Engineer: The target is a phage tail assembly protein from Chromobacteriaceae.

Target sequence: MSTKVIPLAFGLKIGADVHKEIEIRQALLGDMMDAENEASVTDPVTYRAALLTQITVRVGTFTGPLTVKMLRGLNPKDWRAISTAMQELENEGEDEQDSASAF

Starting antibody Fv: VH: EVQLVESGGGLVQPGGSLRLSCAASGYTISIYIMNWVRQAPGKGLEWVGMIYPFSGTIRYNQKFKDRFTISVDKSKNTLYLQMNSLRAEDTAVYYCARPLRAGGPFDFGYWGQGTLVTVSS VL: DIQMTQSPSSLSASVGDRVTITCRASKTILFELAWYQQKPGKAPKLLIYSADILQSGVPSRFSGSGSGTDFTLTISSLQPEDFATYYCQQGFSVPVTFGQGTKVEIK

Here is the predicted structure of the unmutated complex.
Amino acid sequence: MSTKVIPLAFGLKIGADVHKEIEIRQALLGDMMDAENEASVTDPVTYRAALLTQITVRVGTFTGPLTVKMLRGLNPKDWRAISTAMQELENEGEDEQDSASAF
Amino acid sequence: EVQLVESGGGLVQPGGSLRLSCAASGYTISIYIMNWVRQAPGKGLEWVGMIYPFSGTIRYNQKFKDRFTISVDKSKNTLYLQMNSLRAEDTAVYYCARPLRAGGPFDFGYWGQGTLVTVSS
Amino acid sequence: DIQMTQSPSSLSASVGDRVTITCRASKTILFELAWYQQKPGKAPKLLIYSADILQSGVPSRFSGSGSGTDFTLTISSLQPEDFATYYCQQGFSVPVTFGQGTKVEIK
């Protein structure tokens, strides 16, 4: 299962600690189902945050349950970096399926 | 390769009905927010509505409330737009559009070629 | 609903010119802005998403900037194939809304 480690310029505070990286994996259908139980796709930012909580492997050394509430502290620059990496992981899956026919 | 192909456009009289189809290939429609967008001649782009087939969530631009219905047939990988009580101002090219990513919002990376609907006496 | 206002509505420019198109949202949309190019008789083509991320296959002379409410599309050196209408679009909330378009004509 592919993962990506994203450096966080501002970091995410969890408890007393500020973590400067997050590791995420490719989303599976179950992660998307679980994310939609939490937030509607018609609120795209919150839905994507909910999806992120389902696919995060760790935030720095933190491996506990990540919540949308915890993500509210992200700087928009860090949110953008994470969002880009999520898209890159999805493209890697599509490239593996379509690589012979792409381009 | 992702492809979207609209069909079902044509000439219709005011008060008539028409069903547009958008046949999707190269991906499974069920996990993407599928959208209808229209463009009247010489005018800009106007979002008609969306369906997320995975959850059944549907939203319409309120301008079209009660006249247009969006649906999907997952087995045919096809999106539909049912248009009723058509008026001259509904004359437009109708596009289906798909976002870049599943669960991604509304970055429409994939568009069909469009199908023309003409509402005229 | 979030209104998107583009400026200018049209412009004429020469090949090689730098072209700037602006887009203003009536409420913050963070980075959830896309730019499309549309040529006559064709479907729109995504150029830029998330305000400044260039879509695959789009020439590097196109760039986007901005966040919150004020956004800009720039074509650094206009080419003959760039005459088209350009639309901004917010994807922050439903209903999805587009700017009214900017028609770019090549002299």
């Amino acid at each position: 299962m592919s993962t990506k480690v994203i450096p966080l310029a501002f970091g995410l505070k969890i408890g007393a600690d500020v973590h400067k990286e997050i590791e995420i994996r490719q989303a599976l259908l179950g992660d998307m189902m679980d994310a939609e139980n939490e937030a509607s796709v018609t609120d795209p930012v919150t839905y994507r945050a909910a999806l992120l909580t389902q696919i995060t492997v760790r935030v720095g050394t933190f491996t506990g349950p990540l919540t949308v509430k915890m993500l509210r502290g992200l700087n928009p620059k860090d949110w953008r970096a994470i969002s880009t990496a999520m898209q890159e992981l999805e493209n890697e899956g599509e490239d593996e399926q379509d690589s012979a026919s792409a381009f | 390769e992702v492809q979207l192909v609209e069909s079902g456009g044509g000439l219709v009289q005011p008060g008539g009905s028409l069903r547009l189809s958008c046949a999707a290939s190269g991906y499974t429609i069920s996990i993407y927010i599928m959208n209808w967008v229209r463009q009247a001649p010489g005018k800009g782009l106007e979002w008609v509505g969306m369906i997320y087939p995975f959850s059944g969530t549907i939203r319409y631009n309120q301008k079209f409330k009660d006249r247009f219905t969006i649906s999907v047939d997952k087995s045919k990988n096809t999106l539909y737009l049912q248009m009723n009580s058509l008026r001259a101002e509904d004359t437009a090219v109708y596009y289906c559009a798909r976002p870049l990513r599943a669960g991604g919002p509304f970055d429409f990376g994939y568009w069909g070629q469009g199908t023309l609907v003409t509402v005229s006496s | 609903d979030i209104q998107m206002t583009q400026s200018p509505s049209s412009l004429s420019a020469s090949v090689g010119d730098r072209v700037t198109i602006t887009c203003r949202a009536s409420k913050t949309i963070l980075f959830e802005l896309a730019w499309y190019q549309q040529k006559p008789g064709k479907a729109p083509k995504l150029l830029i998403y998330s305000a400044d991320i260039l879509q695959s296959g789009v020439p590097s002379r196109f760039s986007g900037s901005g966040s919150g409410t004020d956004f800009t599309l720039t074509i650094s050196s206009l080419q003959p194939e760039d005459f088209a209408t350009y639309y901004c679009q917010q994807g922050f909330s439903v209903p999805v809304t587009f700017g009214q378009g900017t028609k770019v004509e090549i002299k």

Analyst: Every structure and binding effect here is a computed prediction, not a laboratory measurement.

Engineer: Numbering sequentially along the heavy chain (HC) and light chain (LC), true or false: HC tyrosine 52 to asparagine would boost predicted affinity.

Analyst: False; predicted affinity goes down. Tyr52, in CDR-H2, rests against the target's Glu36 and Val41. The variant cannot be placed reliably, so I can only infer that the smaller amide fails to replace the ring's packing.

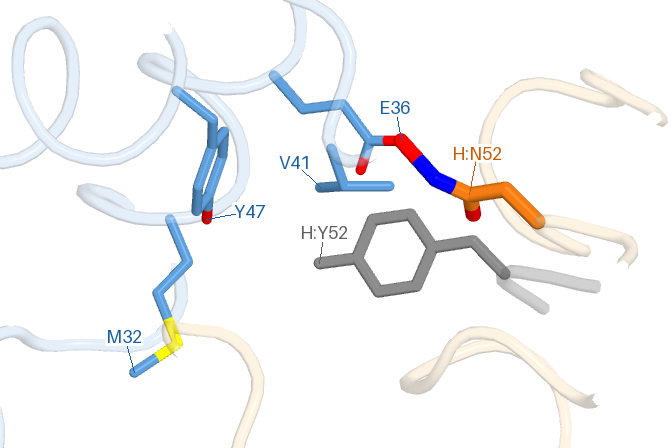
HC tyrosine 52 to asparagine near target Glu36 and Val41, with the old side chain gray, the new one orange and target residues blue. Throughout, dashed lines are the polar contacts of just the one model drawn; some don't hold up in repeat predictions, and the text doesn't count them.

Engineer: Is LC aspartate 52 to glutamate expected to increase affinity?

Analyst: No; essentially no change is expected. Both acids form a salt bridge from CDR-L2 to target Arg80. The longer glutamate also packs against that arginine, but HC Pro105 loses its packing on target Pro44. The parent stays.

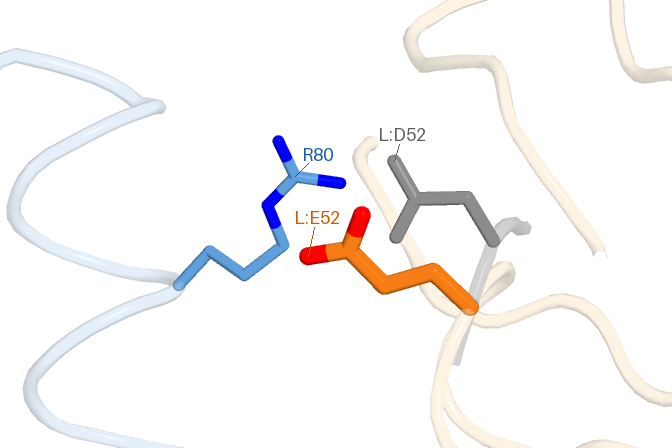
LC aspartate 52 to glutamate beside target Arg80.

Engineer: Would HC leucine 100 to phenylalanine be a step backward?

Analyst: Yes, predicted binding worsens. Leu100, in CDR-H3, only grazes target Gln87. A bulkier ring might disturb the loop, but this variant has no dependable pose to show it.

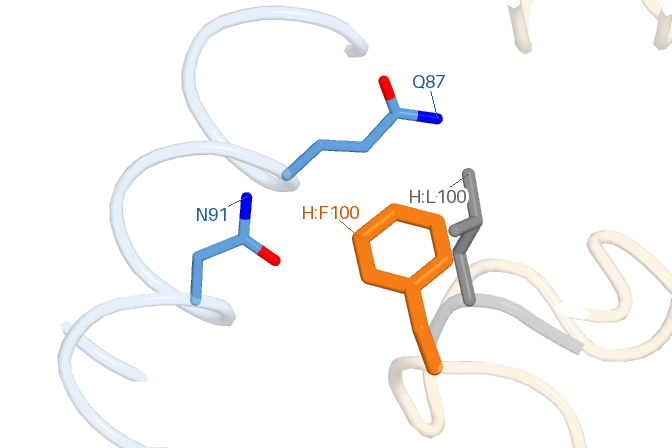
HC leucine 100 to phenylalanine near target Gln87 and Asn91.

Engineer: Do HC isoleucine 33 to glutamate and LC tyrosine 49 to threonine together make the modelled association less stable?

Analyst: No, it becomes more stable, and this variant becomes the parent. In CDR-H1, Ile33 packs on target Val41, which Glu33 merely brushes. The framework's Tyr49 packs and hydrogen-bonds with target Gln87, whereas Thr49 has no lasting contact. HC Arg101 gains a hydrogen bond to target Asn91, while HC Ala102 and Pro105 lose their packing on target Met32 and Pro44. These mostly lost contacts don't explain the gain, and neither edit can be credited alone.

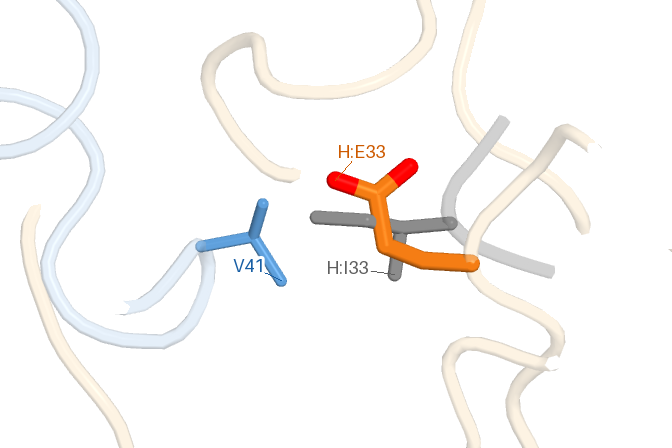
HC isoleucine 33 to glutamate beside target Val41.

Engineer: Do HC glutamate 33 to lysine and LC valine 94 to serine make a better or a worse binder?

Analyst: A much worse binder is predicted, with no trustworthy pose. The lysine reverses a charge near target Val41, and the serine replaces a CDR-L3 side chain that packs on target Thr42. Either or both could be responsible.

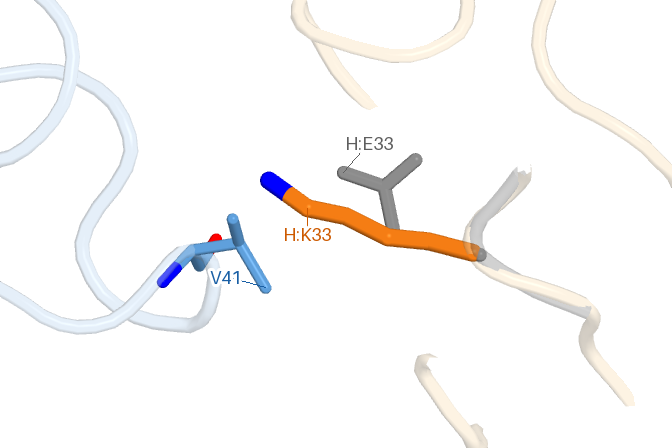
HC glutamate 33 to lysine near target Val41, with the variant laid onto the parent's pose.

Engineer: Is the predicted effect of HC proline 105 to tyrosine on affinity positive, negative or null?

Analyst: Positive, and the edit is carried forward. Pro105 hardly reaches target Pro44, while Tyr105 packs against target Arg48. That arginine also gains a hydrogen bond from the HC Gly104 backbone and a salt bridge with LC Glu32. Aromatic rings pair well with arginine, and this cluster apparently outweighs HC Arg101 losing its salt bridge to target Glu90 and hydrogen bond to Asn91.

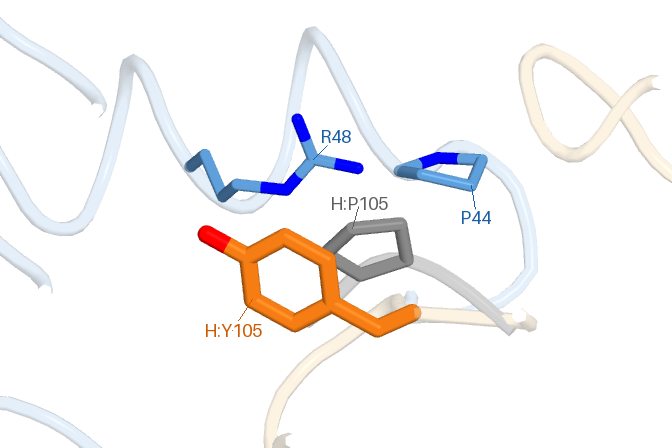
HC proline 105 to tyrosine near target Pro44 and Arg48.

Engineer: True or false: HC glycine 104 to glutamate would boost predicted affinity.

Analyst: False; predicted affinity falls sharply. The Gly104 backbone hydrogen-bonds to target Arg48, and the variant finds no convincing pose. An acid might seem to suit an arginine, but this spot may need glycine's small size or backbone freedom.

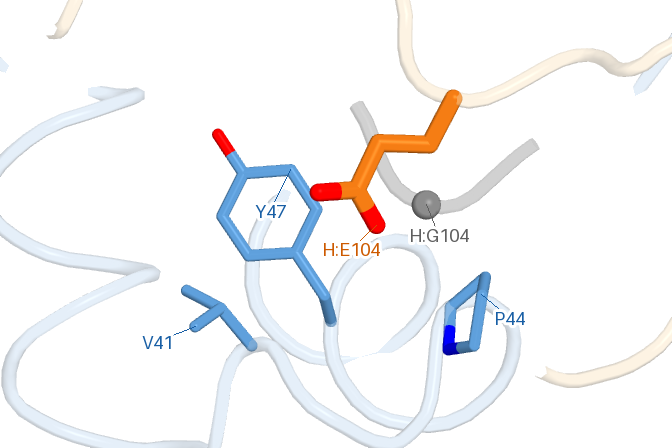
HC glycine 104 to glutamate near target Val41, Pro44 and Tyr47.

Engineer: Is HC arginine 101 to asparagine expected to increase affinity?

Analyst: Yes, an increase is expected, making this the parent. Arg101 packs and hydrogen-bonds with target Gln87. Asn101 packs on both Gln87 and Glu90 and hydrogen-bonds to target Asn91, while the neighbouring HC Ala102 backbone gains a bond to Glu90. A short, neutral amide seems to let CDR-H3 settle along this polar helix.

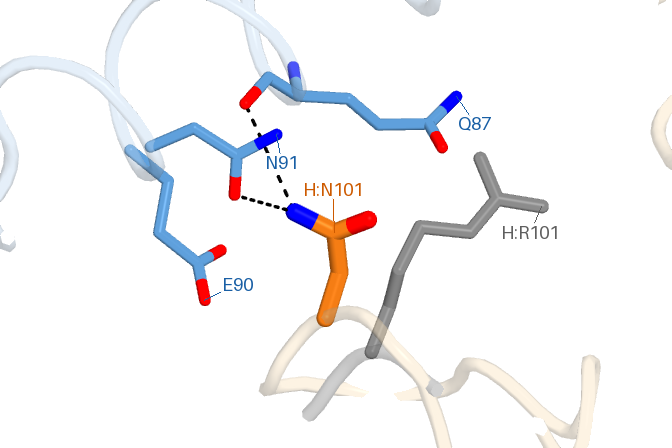
HC arginine 101 to asparagine beside target Gln87, Glu90 and Asn91.

Engineer: Would LC glutamate 32 to aspartate be a step backward?

Analyst: No, the prediction is more like standing still. Either acid reaches from CDR-L1 to form the salt bridge with target Arg48, so length seems to matter little. The parent keeps glutamate.

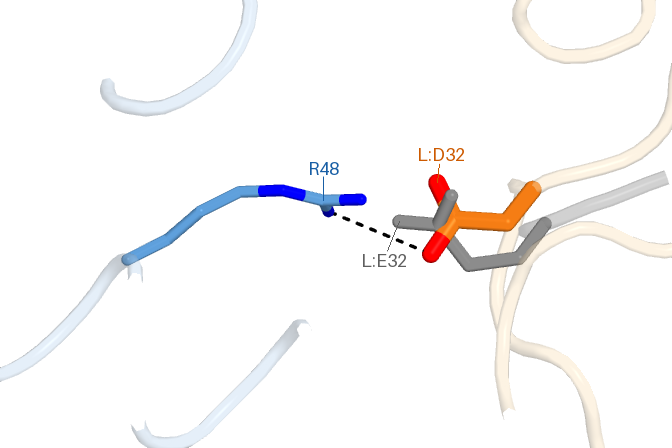
LC glutamate 32 to aspartate beside target Arg48.

Engineer: Does HC serine 55 to tyrosine make the modelled association less stable?

Analyst: Yes, far less stable. Ser55 hydrogen-bonds to target Glu36. Tyr55 instead bonds to the backbone of target Met32 and Met33 and packs on all three residues, while HC Tyr52 loses its packing on Glu36. The added contacts probably cannot repay the disruption around that glutamate.

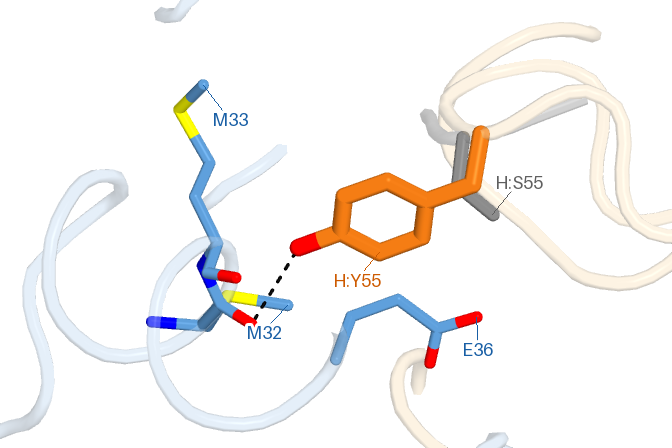
HC serine 55 to tyrosine near target Met32, Met33 and Glu36.

Engineer: Does HC glycine 103 to valine make a better or a worse binder?

Analyst: A worse one is predicted. Gly103, in CDR-H3, lightly touches target Val41, Tyr47 and Arg48. Valine packs on the first two, and HC Thr57 also gains packing on Val41, but HC Phe54 comes off target Met32. Filling this space may push neighbouring loops out of position.

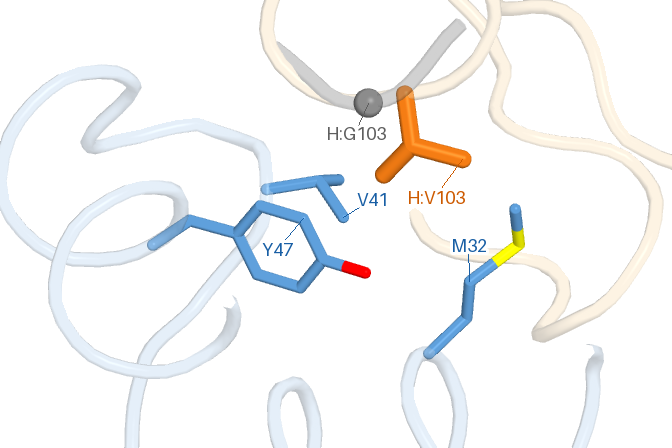
HC glycine 103 to valine near target Met32, Val41 and Tyr47.

Engineer: On the current parent, is the predicted effect of HC tyrosine 52 to asparagine positive, negative or null?

Analyst: Strongly negative. Asn52 still packs on target Val41, but trades the tyrosine's packing on target Glu36 for a hydrogen bond. That bond appears a poor substitute for a broad ring.

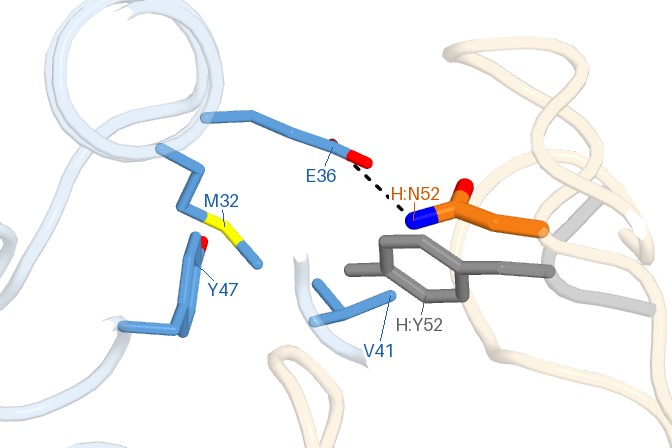
HC tyrosine 52 to asparagine near target Met32, Glu36, Val41 and Tyr47.

Engineer: True or false: HC tyrosine 52 to isoleucine would boost predicted affinity.

Analyst: False; predicted affinity goes down. Isoleucine keeps the packing on target Val41 but not on Glu36. HC Met50 and Ala102 gain packing on target Val41 and Met32 respectively, and LC Val94 forms a backbone-to-backbone bond with target Thr42, yet these don't compensate. Hydrophobicity alone seems insufficient without the ring's reach.

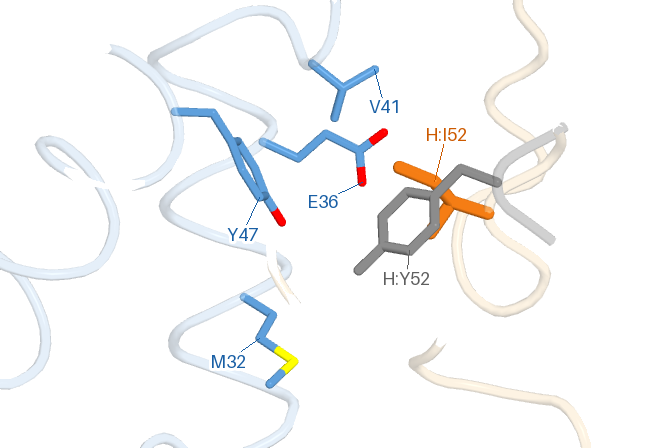
HC tyrosine 52 to isoleucine near target Glu36 and Val41.

Engineer: Is HC serine 30 to aspartate expected to increase affinity?

Analyst: No; little or no change is expected. Neither residue at this CDR-H1 position holds a contact with the target, so the added charge probably has nothing to engage. The parent stays.

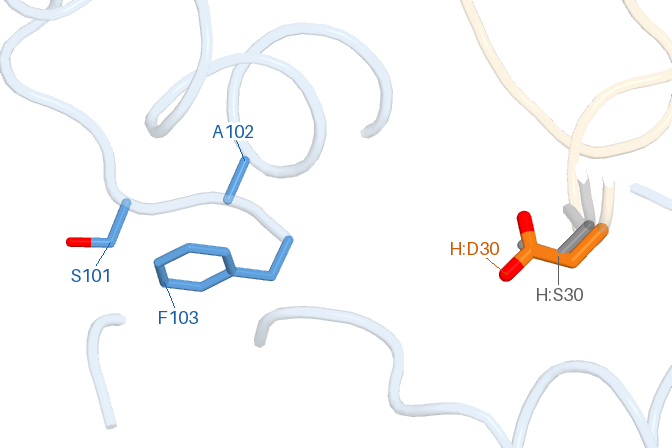
HC serine 30 to aspartate with target Ser101, Ala102 and Phe103.

Engineer: Would HC serine 55 to asparagine with LC phenylalanine 31 to aspartate be a step backward?

Analyst: Yes, predicted binding worsens greatly. Asn55 keeps the hydrogen bond to target Glu36, but HC Tyr52 and Thr57 lose their packing and hydrogen bond there, respectively. In CDR-L1, Phe31 lies against target Trp79, Arg80 and Ser83, whereas Asp31 only skims Arg80. LC Ser50 also loses its backbone bond to that arginine. Both patches suffer, so the blame cannot be assigned to one edit.

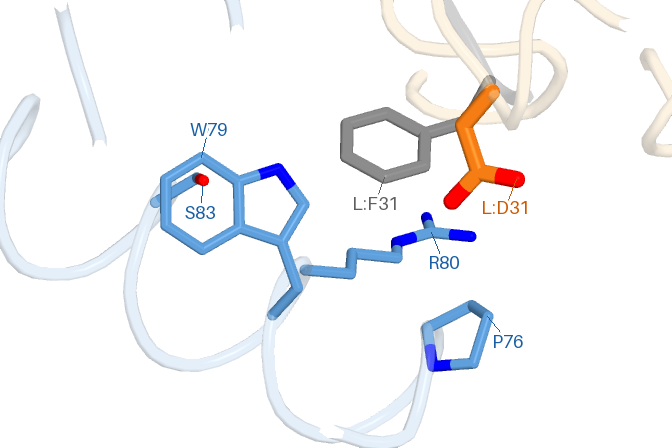
LC phenylalanine 31 to aspartate near target Trp79, Arg80 and Ser83.

Engineer: Do HC glycine 103 to valine and LC glutamate 32 to aspartate together make the modelled association less stable?

Analyst: Yes, it becomes less stable. Asp32 keeps the salt bridge to target Arg48. Val103 again packs on target Val41 and Tyr47, with HC Thr57 gaining Val41 and HC Phe54 losing target Met32. Since the aspartate alone is neutral and the valine alone is harmful, the valine is the likely cause.

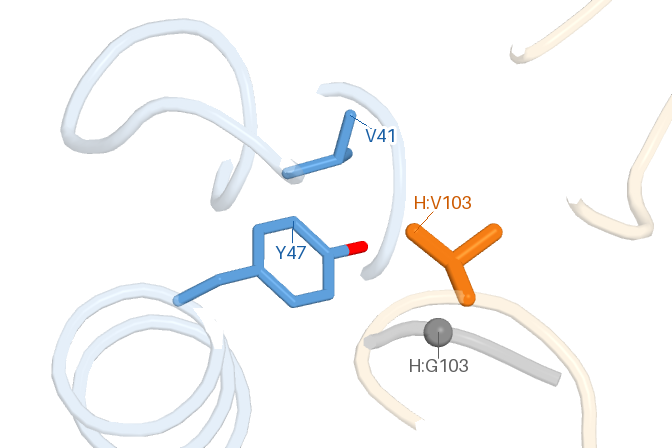
HC glycine 103 to valine beside target Val41 and Tyr47.

Engineer: Does HC glycine 103 to aspartate make a better or a worse binder?

Analyst: A far worse one is predicted, and its placement is uncertain. Where glycine just brushes target Val41, Tyr47 and Arg48, aspartate may add the cost of burying a charge to the crowding suspected with valine.

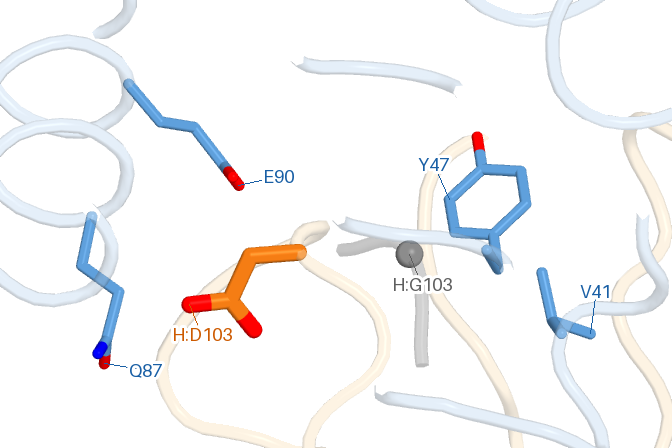
HC glycine 103 to aspartate near target Val41, Tyr47, Gln87 and Glu90, with the variant laid onto the parent's pose.

Engineer: Is the predicted effect of HC glycine 104 to phenylalanine positive, negative or null?

Analyst: Strongly negative, with no reliable pose to show whether the backbone bond to target Arg48 survives. Both an acid and an aromatic ring do badly here, suggesting a limit of space or backbone shape.

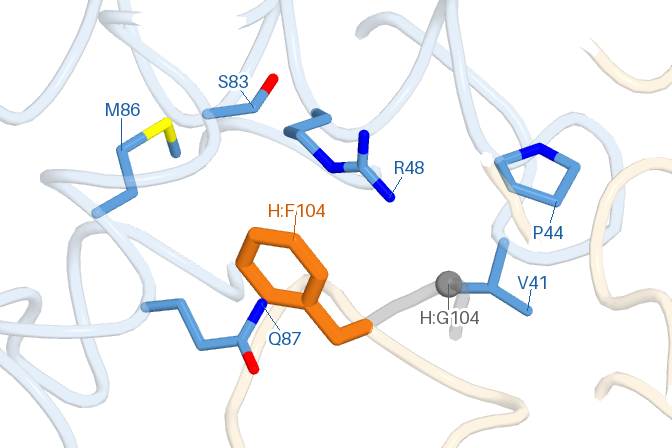
HC glycine 104 to phenylalanine near target Pro44, Arg48 and Gln87.

Engineer: Which design is best overall?

Analyst: The one combining HC isoleucine 33 to glutamate, arginine 101 to asparagine and proline 105 to tyrosine with LC tyrosine 49 to threonine. It is predicted to bind far better than the starting design, with moderate confidence in the interface.

Final sequence: VH: EVQLVESGGGLVQPGGSLRLSCAASGYTISIYEMNWVRQAPGKGLEWVGMIYPFSGTIRYNQKFKDRFTISVDKSKNTLYLQMNSLRAEDTAVYYCARPLNAGGYFDFGYWGQGTLVTVSS VL: DIQMTQSPSSLSASVGDRVTITCRASKTILFELAWYQQKPGKAPKLLITSADILQSGVPSRFSGSGSGTDFTLTISSLQPEDFATYYCQQGFSVPVTFGQGTKVEIK

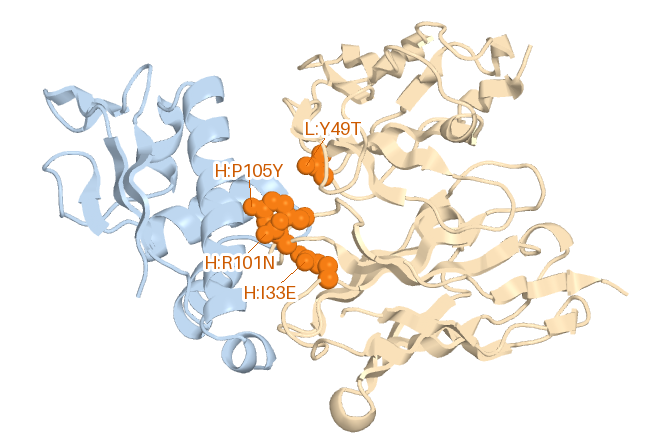
The whole final complex, with the target pale blue, the binder pale orange and side chains that differ from the start as orange spheres.

Engineer: What does this target want from a binder?

Analyst: The predictions favor an aromatic ring and an acid at each of two target arginines. Arg48 takes HC Tyr105 and LC Glu32, while Arg80 takes LC Phe31 and Asp52. Either acid serves at LC 32 and 52.

Around target Glu36, they favor the ring of HC Tyr52, which also covers Val41, and small hydroxyl side chains at HC 55 and 57. Along target Gln87, Glu90 and Asn91, they prefer a short amide at HC 101 to arginine, and HC Tyr32 hydrogen-bonds to target Glu94. Nonpolar packing completes the interface: HC Phe54 on target Leu29, Met32 and Met33, HC Phe106 on Pro44, LC Phe92 on Val45 and LC Val94 on Thr42.

They argue against replacing the glycines at HC 103 and 104, putting a ring at HC 55 or 100, or shrinking HC Tyr52. Extra contacts tend not to pay when they displace existing ones.